The binder covers a patch of helices and loops where aromatic side chains lie among glycines, asparagines and acidic residues. This surface belongs to a Bacteroidota protein annotated as containing a bacterial bifunctional deaminase-reductase C-terminal domain, and the sequence may be just one domain of it.

Target: MKKLILQEFISTDGFCADREKTTGFFDGTYNNIGNEITPHQEKLMESIDLILLGKETYKMFTNYWPDAGGEDSKIAEAMNRTPKIVFSGSLQEVQWGNHGNISLVTEDAITYITSLKQKEEKNMIMWGSISLAQSLLKANLIDEIQLVVVPVAIGKGYSLFPEDFKLFHLALSDHKIFSNGVALLTYKPQEVLRPI

Starting nanobody: QVQLQESGGGLVQAGESLRLSCAASGGTDDIVGMGWFRQAPGKEREFVASILIFMGKTYAMDFVKGRFTISRDNSKNTLYLQMNSLKPEDTAVYYCAARTKGGDYSDPSDYAYWGQGTQVTVSS

The predicted pose of the binder on its target:
């Protein structure tokens, strides 16, 4: 199976980052959000052959996952062994602790990922950046969107979707509702995202 | 560089509650996790609870589960510990700590930054 999955934590009013460009409303205010979705993440990572990262997500992940040891066992193992590509025009090099299965692509991400999907039978996942995710949506490169809906509304922030676009249809393909109020919703785009 | 400042400690009676706060300032961009440790007189510093910042995961020792809740307000870079149903054996200095790498969330040596501590005293 070959598909590109975009997974994002999102507020009920549609934001993936707050006004200060942080994801803090996901990271502990609602104790156990990460703990509740861990079984899903463990199973998901079993099916992933390639991880795609923007610069900011790479920086966050490379500080944690290479040294995570055994305490986050299955997810850390999967994150460390799975090949990773970082898309950035500004980075000179990338590292992932001592694991060595990471590469940097400085050319256009849309062109590179388009070619990758045409030539490879790999299941791929990305978590951001928001700008990379929006670019891939506009290019019709995202096959599946997994929204981890956190039961908060923040009123202002940075949306997963670009501003000023035409109605964009999604089909629900799966859902999981957790006792803490988190909803994991899996959608497939039905059309190309187009600006107004 | 990173500075951690605890507050909210004090003297309470058994069964009461306290909420500890830890304000983080300085170069906080590399922090991946924060936690609470405590040290009773004559004992070693022991892990209480921690939070992984970017994934919303928390870890807590069994002796505090159901009574203490760790949380964080990212807009203020502030870590909290809500302590309910306090017991005299919870009497200790409580320390806020931050780590910049993965590792063992319960090992003090994996935490790069520490606050000065806040005293919690629970009388019977």

Numbering runs sequentially along each chain rather than by an antibody scheme. The structures and all effects on binding come from computation, not experiment. Every mutation is in the binder, and each design is compared with the parent sequence, the best one up to that point.

The first design changes lysine 57 to phenylalanine in CDR2 and tyrosine 105 to arginine in CDR3, and is predicted to be advantageous. Lys57 forms a salt bridge with target Asp72; in a shifted pose, Phe57 instead packs against target Phe9, Ile33, Gly34 and Ile37. Arg105 makes salt bridges with target Glu71 and Asp72, where the tyrosine only grazed Glu71. Each side chain suits its surroundings, one greasy and one acidic, though their contributions cannot be separated. Both are carried forward.

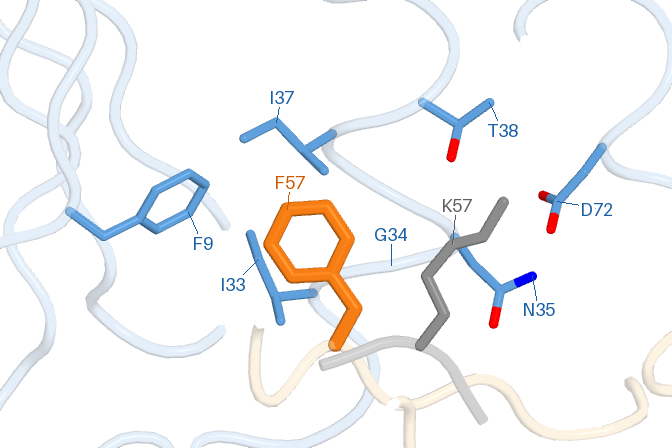
Lysine 57 to phenylalanine near target Phe9, Ile33, Ile37 and Asp72, with the old side chain gray, the new one orange and target residues blue. Each close-up shows one of several predicted models, with close polar atoms joined by dashes; the description keeps to bonds found in a majority of the models.

With leucine 52 to isoleucine in CDR2, predicted affinity rises. Both isomers pack on target Tyr64, and binder Met55 gains contact with target Trp65. Branching nearer the backbone may settle the loop against these rings. Ile52 joins the parent sequence.

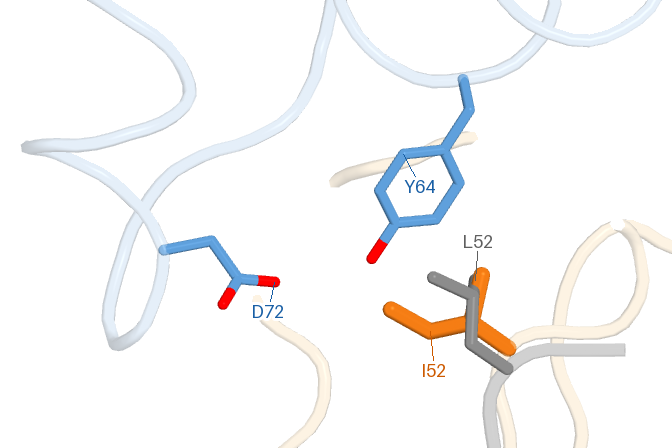
Leucine 52 to isoleucine, with target Tyr64 and Asp72.

Methionine 55 to serine, also in CDR2, is predicted to be tolerated, scoring about level with the parent sequence. The packing on target Trp65 goes, and the serine only brushes target Thr23 and Phe26, so the methionine's contact seems dispensable. The parent sequence stays as it is.

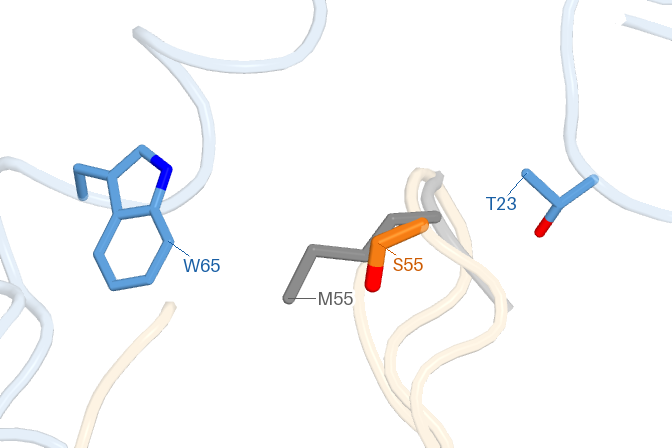
Methionine 55 to serine, with target Thr23 and Trp65.

The design carrying threonine 58 to serine in CDR2 scores far below the parent sequence. The threonine packs on target Gly28 and makes a backbone hydrogen bond with Gly34, whereas the serine bonds to the backbone of target Asn31. Binder Phe54 also loses target Trp65, and Arg105 no longer packs on target Glu71. Removing one methyl group apparently disturbs how the whole loop sits.

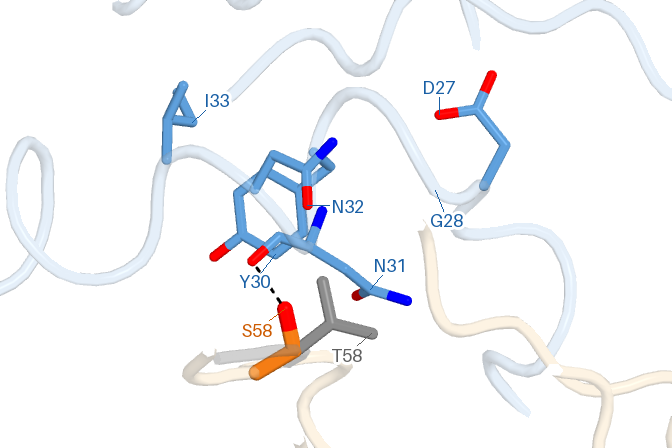
Threonine 58 to serine, with target Gly28, Asn31 and their neighbors.

Combining tyrosine 59 to leucine in CDR2 with glycine 102 to aspartate in CDR3 is predicted to be severely damaging. In the parent sequence, Tyr59 packs on target Gly34 and Asn35 and hydrogen-bonds to Thr38, while Gly102 lies close to target Asp67. Leucine lacks the hydroxyl, and aspartate brings bulk and negative charge near an acid. Either could matter, but the variant has no reliable pose from which to tell.

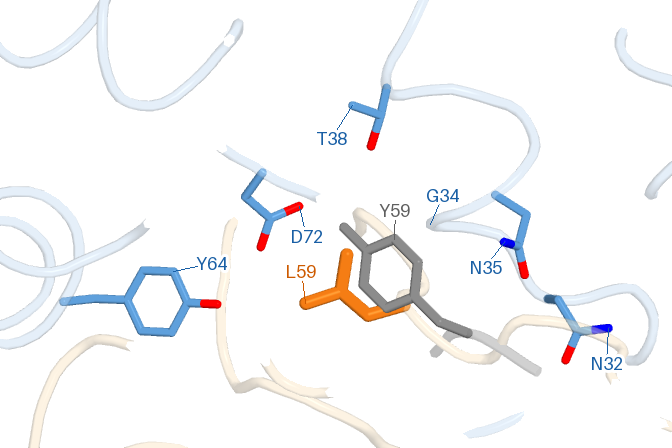
Tyrosine 59 to leucine, overlaid on the earlier pose, near target Gly34, Asn35 and Thr38.

Next, methionine 55 to serine is combined with arginine 99 to methionine and aspartate 110 to serine, both in CDR3, and the design scores above the parent sequence. Ser55 again gives up target Trp65, Met99 drops the arginine's hydrogen bond and packing with target Tyr64, and position 110 makes no lasting contact before or after. Elsewhere, binder Gly102 gains a backbone hydrogen bond with target Asn63, Asn74 packs on target Gly24, and Tyr59 moves from target Gly34 and Asn35 to Glu71. Since Ser55 alone was neutral, the CDR3 mutations probably contribute, perhaps through loop shape. All three are kept.

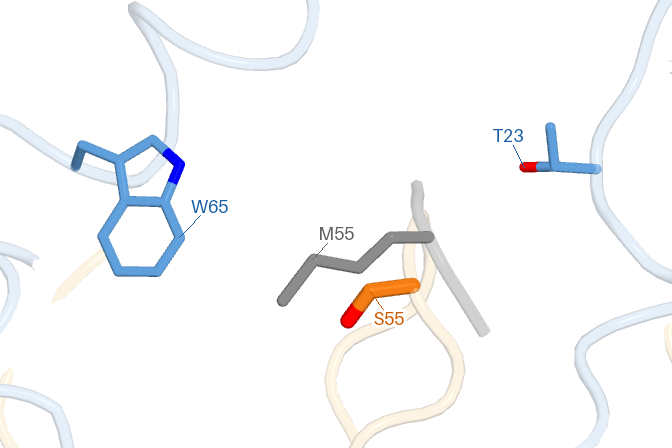
Methionine 55 to serine beside target Thr23 and Trp65.

Predicted affinity falls with valine 32 to phenylalanine in CDR1. The valine packs on target Tyr64, but the larger ring rests on target Asn63 instead, and binder Arg105 loses its hydrogen bond to Tyr64. A compact side chain seems to fit better here.

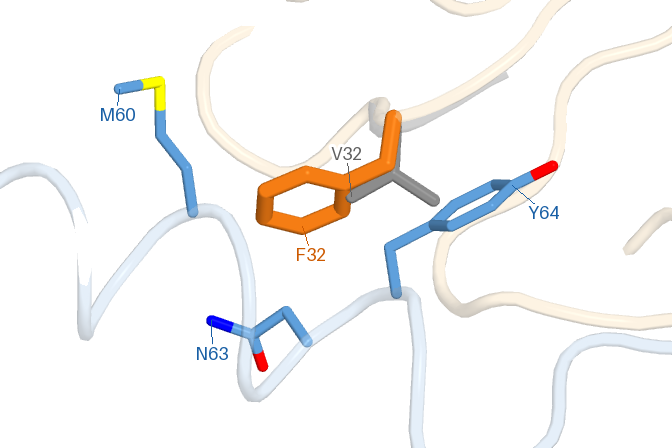
Valine 32 to phenylalanine, with target Met60, Asn63 and Tyr64.

Changing phenylalanine 54 to serine in CDR2 makes predicted affinity fall steeply. The ring packs among target Met60, Phe61, Tyr64 and Trp65, and its backbone bonds to target Thr23. Serine keeps only the Met60 contact, probably leaving this hydrophobic cluster largely unfilled.

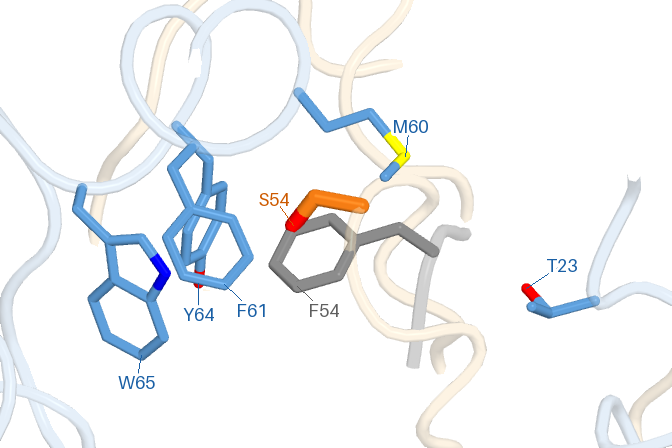
Phenylalanine 54 to serine, with target Thr23, Met60, Phe61, Tyr64 and Trp65.

Lysine 101 to asparagine in CDR3 leaves predicted affinity essentially unchanged. The lysine only skims target Asn63 and Asp67, and the asparagine skims Asn63, so the charge appears to contribute little. The mutation is not adopted.

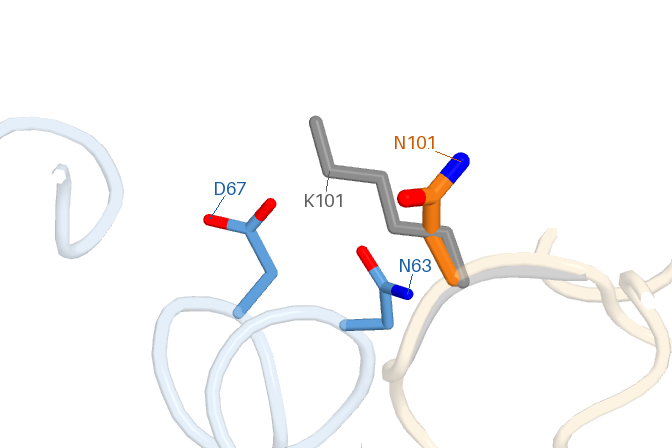
Lysine 101 to asparagine, with target Asn63 and Asp67.

Isoleucine 51 to histidine in CDR2 is predicted to be damaging. Both residues make only glancing contact around target Asp27 and Gly28, which does not explain the loss. The isoleucine may mainly support the binder's own loop.

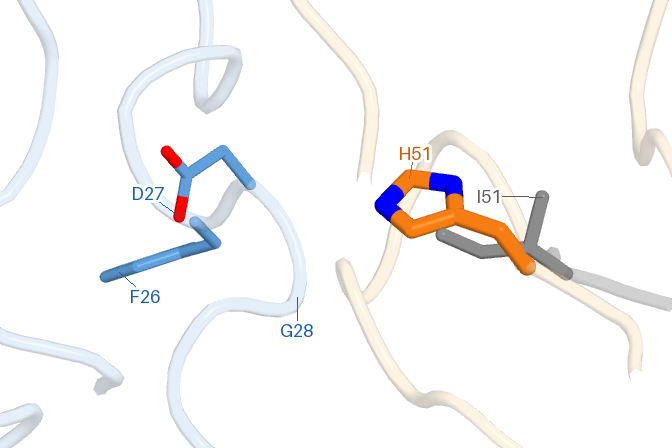
Isoleucine 51 to histidine, with target Phe26, Asp27 and Gly28.

Threonine 58 to serine, now in the newer parent sequence, scores below it. Here the threonine touches the target only lightly, and the serine again bonds to the backbone of target Asn31. Binder framework residue Arg72 trades its backbone hydrogen bond with target Asp27 for a salt bridge and packing. These new polar contacts apparently do not repay the rearrangement.

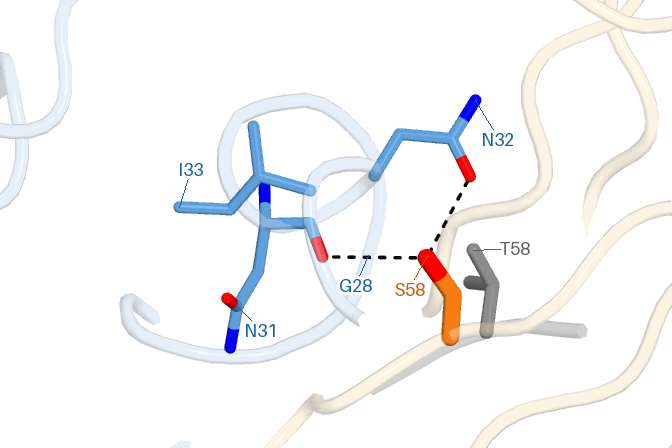
Threonine 58 to serine, with target Gly28, Asn31, Asn32 and Ile33.

A design with tyrosine 59 to asparagine in CDR2, plus threonine 100 to valine and arginine 105 to leucine in CDR3, lowers predicted affinity. Asn59 keeps the packing on target Glu71 and adds a hydrogen bond, while Val100 loses a faint contact with target Asn63. Leu105 can form neither the arginine's hydrogen bond to target Tyr64 nor its salt bridge with Asp72. That is a plausible cause, though it is not isolated.

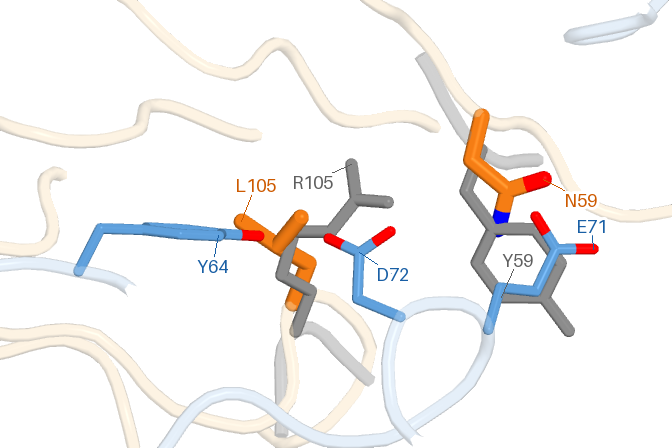
Arginine 105 to leucine and tyrosine 59 to asparagine, with target Tyr64, Glu71 and Asp72.

Pairing isoleucine 51 to asparagine with tyrosine 59 to asparagine also scores below the parent sequence. Asn51 has no stable contact with the target, and Asn59 hydrogen-bonds to target Glu71 in place of packing on it. The pose moves: binder Phe54 loses target Thr23 and Trp65, and Phe57 leaves target Phe9 for Trp65 and Ile75. Either mutation could be unsettling CDR2.

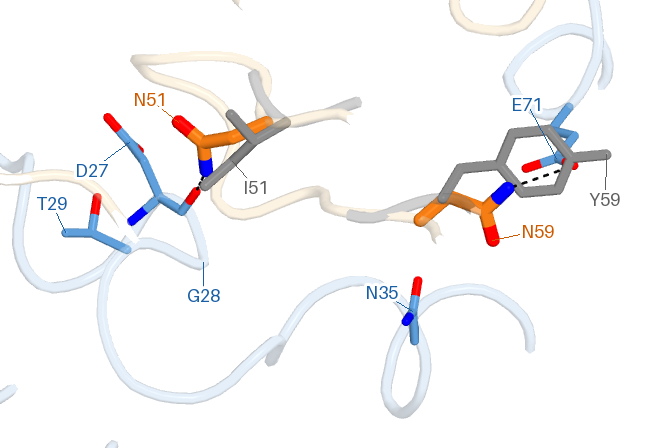
Isoleucine 51 to asparagine and tyrosine 59 to asparagine, with target Asp27, Gly28 and Glu71.

Predicted affinity falls when isoleucine 51 to tyrosine accompanies phenylalanine 57 to tyrosine. Tyr51 barely reaches target Gly24 and Asp27. Tyr57 keeps target Phe9 and Ile37 and adds Ile33 and Gly34, but binder Arg72 loses its backbone bond with target Asp27. Given the histidine result, position 51 may be responsible, although a hydroxyl at 57 could also be costly in a greasy site.

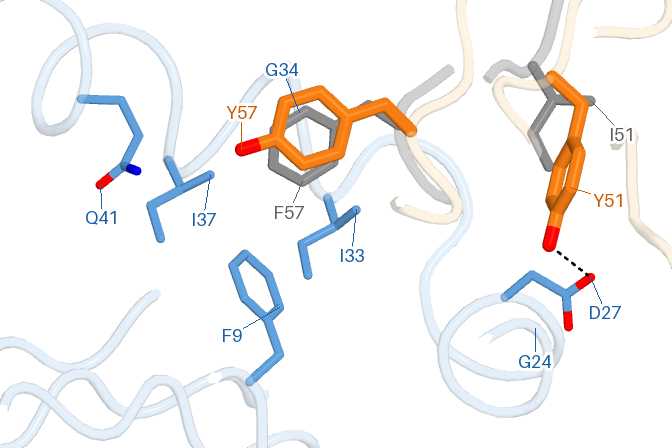
Phenylalanine 57 to tyrosine and isoleucine 51 to tyrosine, with target Phe9, Gly24, Asp27 and Ile37.

Threonine 58 to isoleucine is predicted to be damaging. The isoleucine packs on target Trp65, away from the threonine's light contacts with target Gly28, Asn31, Asn32 and Asn35, and the backbone bond between binder Arg72 and target Asp27 is lost. Serine keeps only the hydroxyl and isoleucine only the branching, so the position may need both.

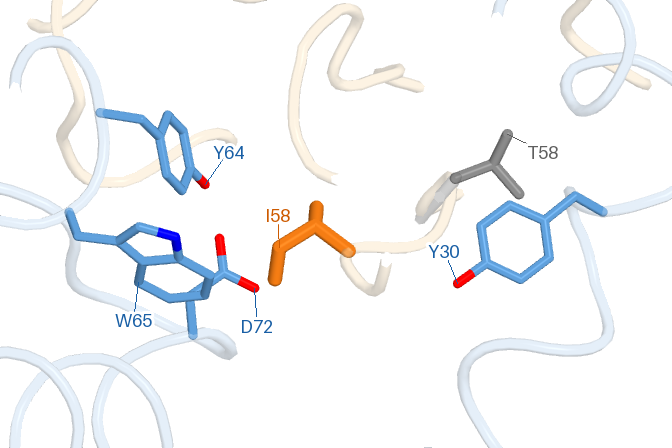
Threonine 58 to isoleucine, with the old binder overlaid on the new pose, near target Tyr30, Tyr64 and Trp65.

Aspartate 104 to histidine in CDR3 is predicted to be tolerated, with no clear gain. Histidine packs on target Gly69 and Gly70, which the aspartate only brushes. Binder Arg105 gains a backbone hydrogen bond to target Glu71 but loses its bond to Tyr64, so the changes may cancel. The parent sequence is retained.

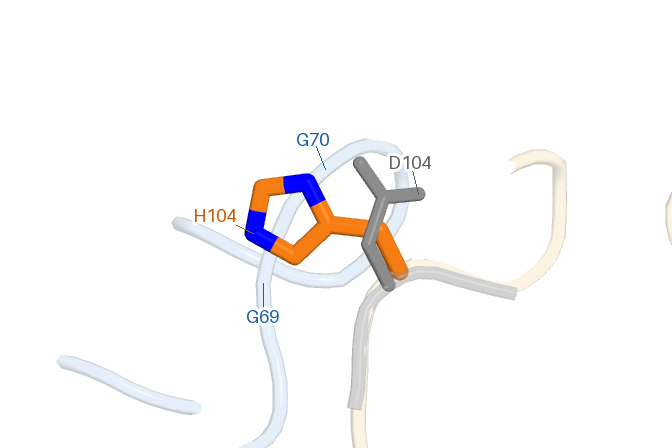
Aspartate 104 to histidine, with target Gly69 and Gly70.

The best design overall carries Ile52, Ser55, Phe57, Met99, Arg105 and Ser110. It scores far above the starting nanobody, and its interface is predicted with confidence.

Final sequence: QVQLQESGGGLVQAGESLRLSCAASGGTDDIVGMGWFRQAPGKEREFVASIIIFSGFTYAMDFVKGRFTISRDNSKNTLYLQMNSLKPEDTAVYYCAAMTKGGDRSDPSSYAYWGQGTQVTVSS

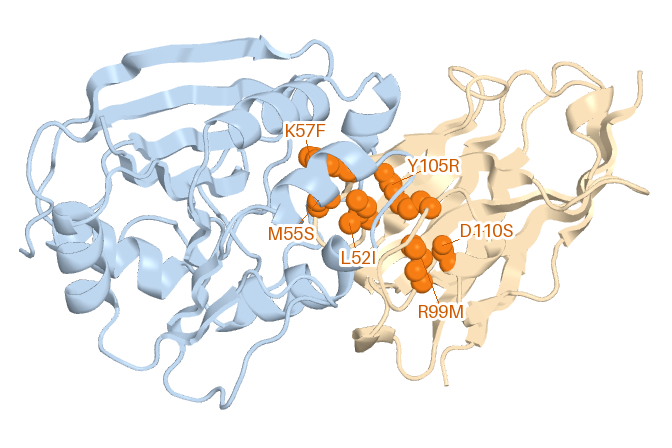
The final complex, with the target pale blue, the binder pale orange and side chains that differ from the start as orange spheres.

For this target, the predictions favor a hydrophobic CDR2 face. Binder Phe54 fills the cluster of target Met60, Phe61, Tyr64 and Trp65, compact Val32 and Ile52 pack on target Tyr64, and Phe57 covers target Phe9 and Ile37. At the acidic edge, they favor arginine at binder position 105, reaching target Asp72 and Tyr64, although neither it nor Phe57 is tested alone. Backbone hydrogen bonds from binder Gly56, Ile70, Arg72, Gly102 and Gly103 complete the interface.

The predictions also favor keeping binder Ile51 and Thr58 despite their sparse contacts, and more tentatively Tyr59 and Gly102, which are only replaced in combinations. Positions 55, 101 and 104 accept the substitutions tried. The changes to avoid are shrinking Phe54, putting a bulky ring at 32, and trading the residues that appear to shape CDR2 for an extra local contact.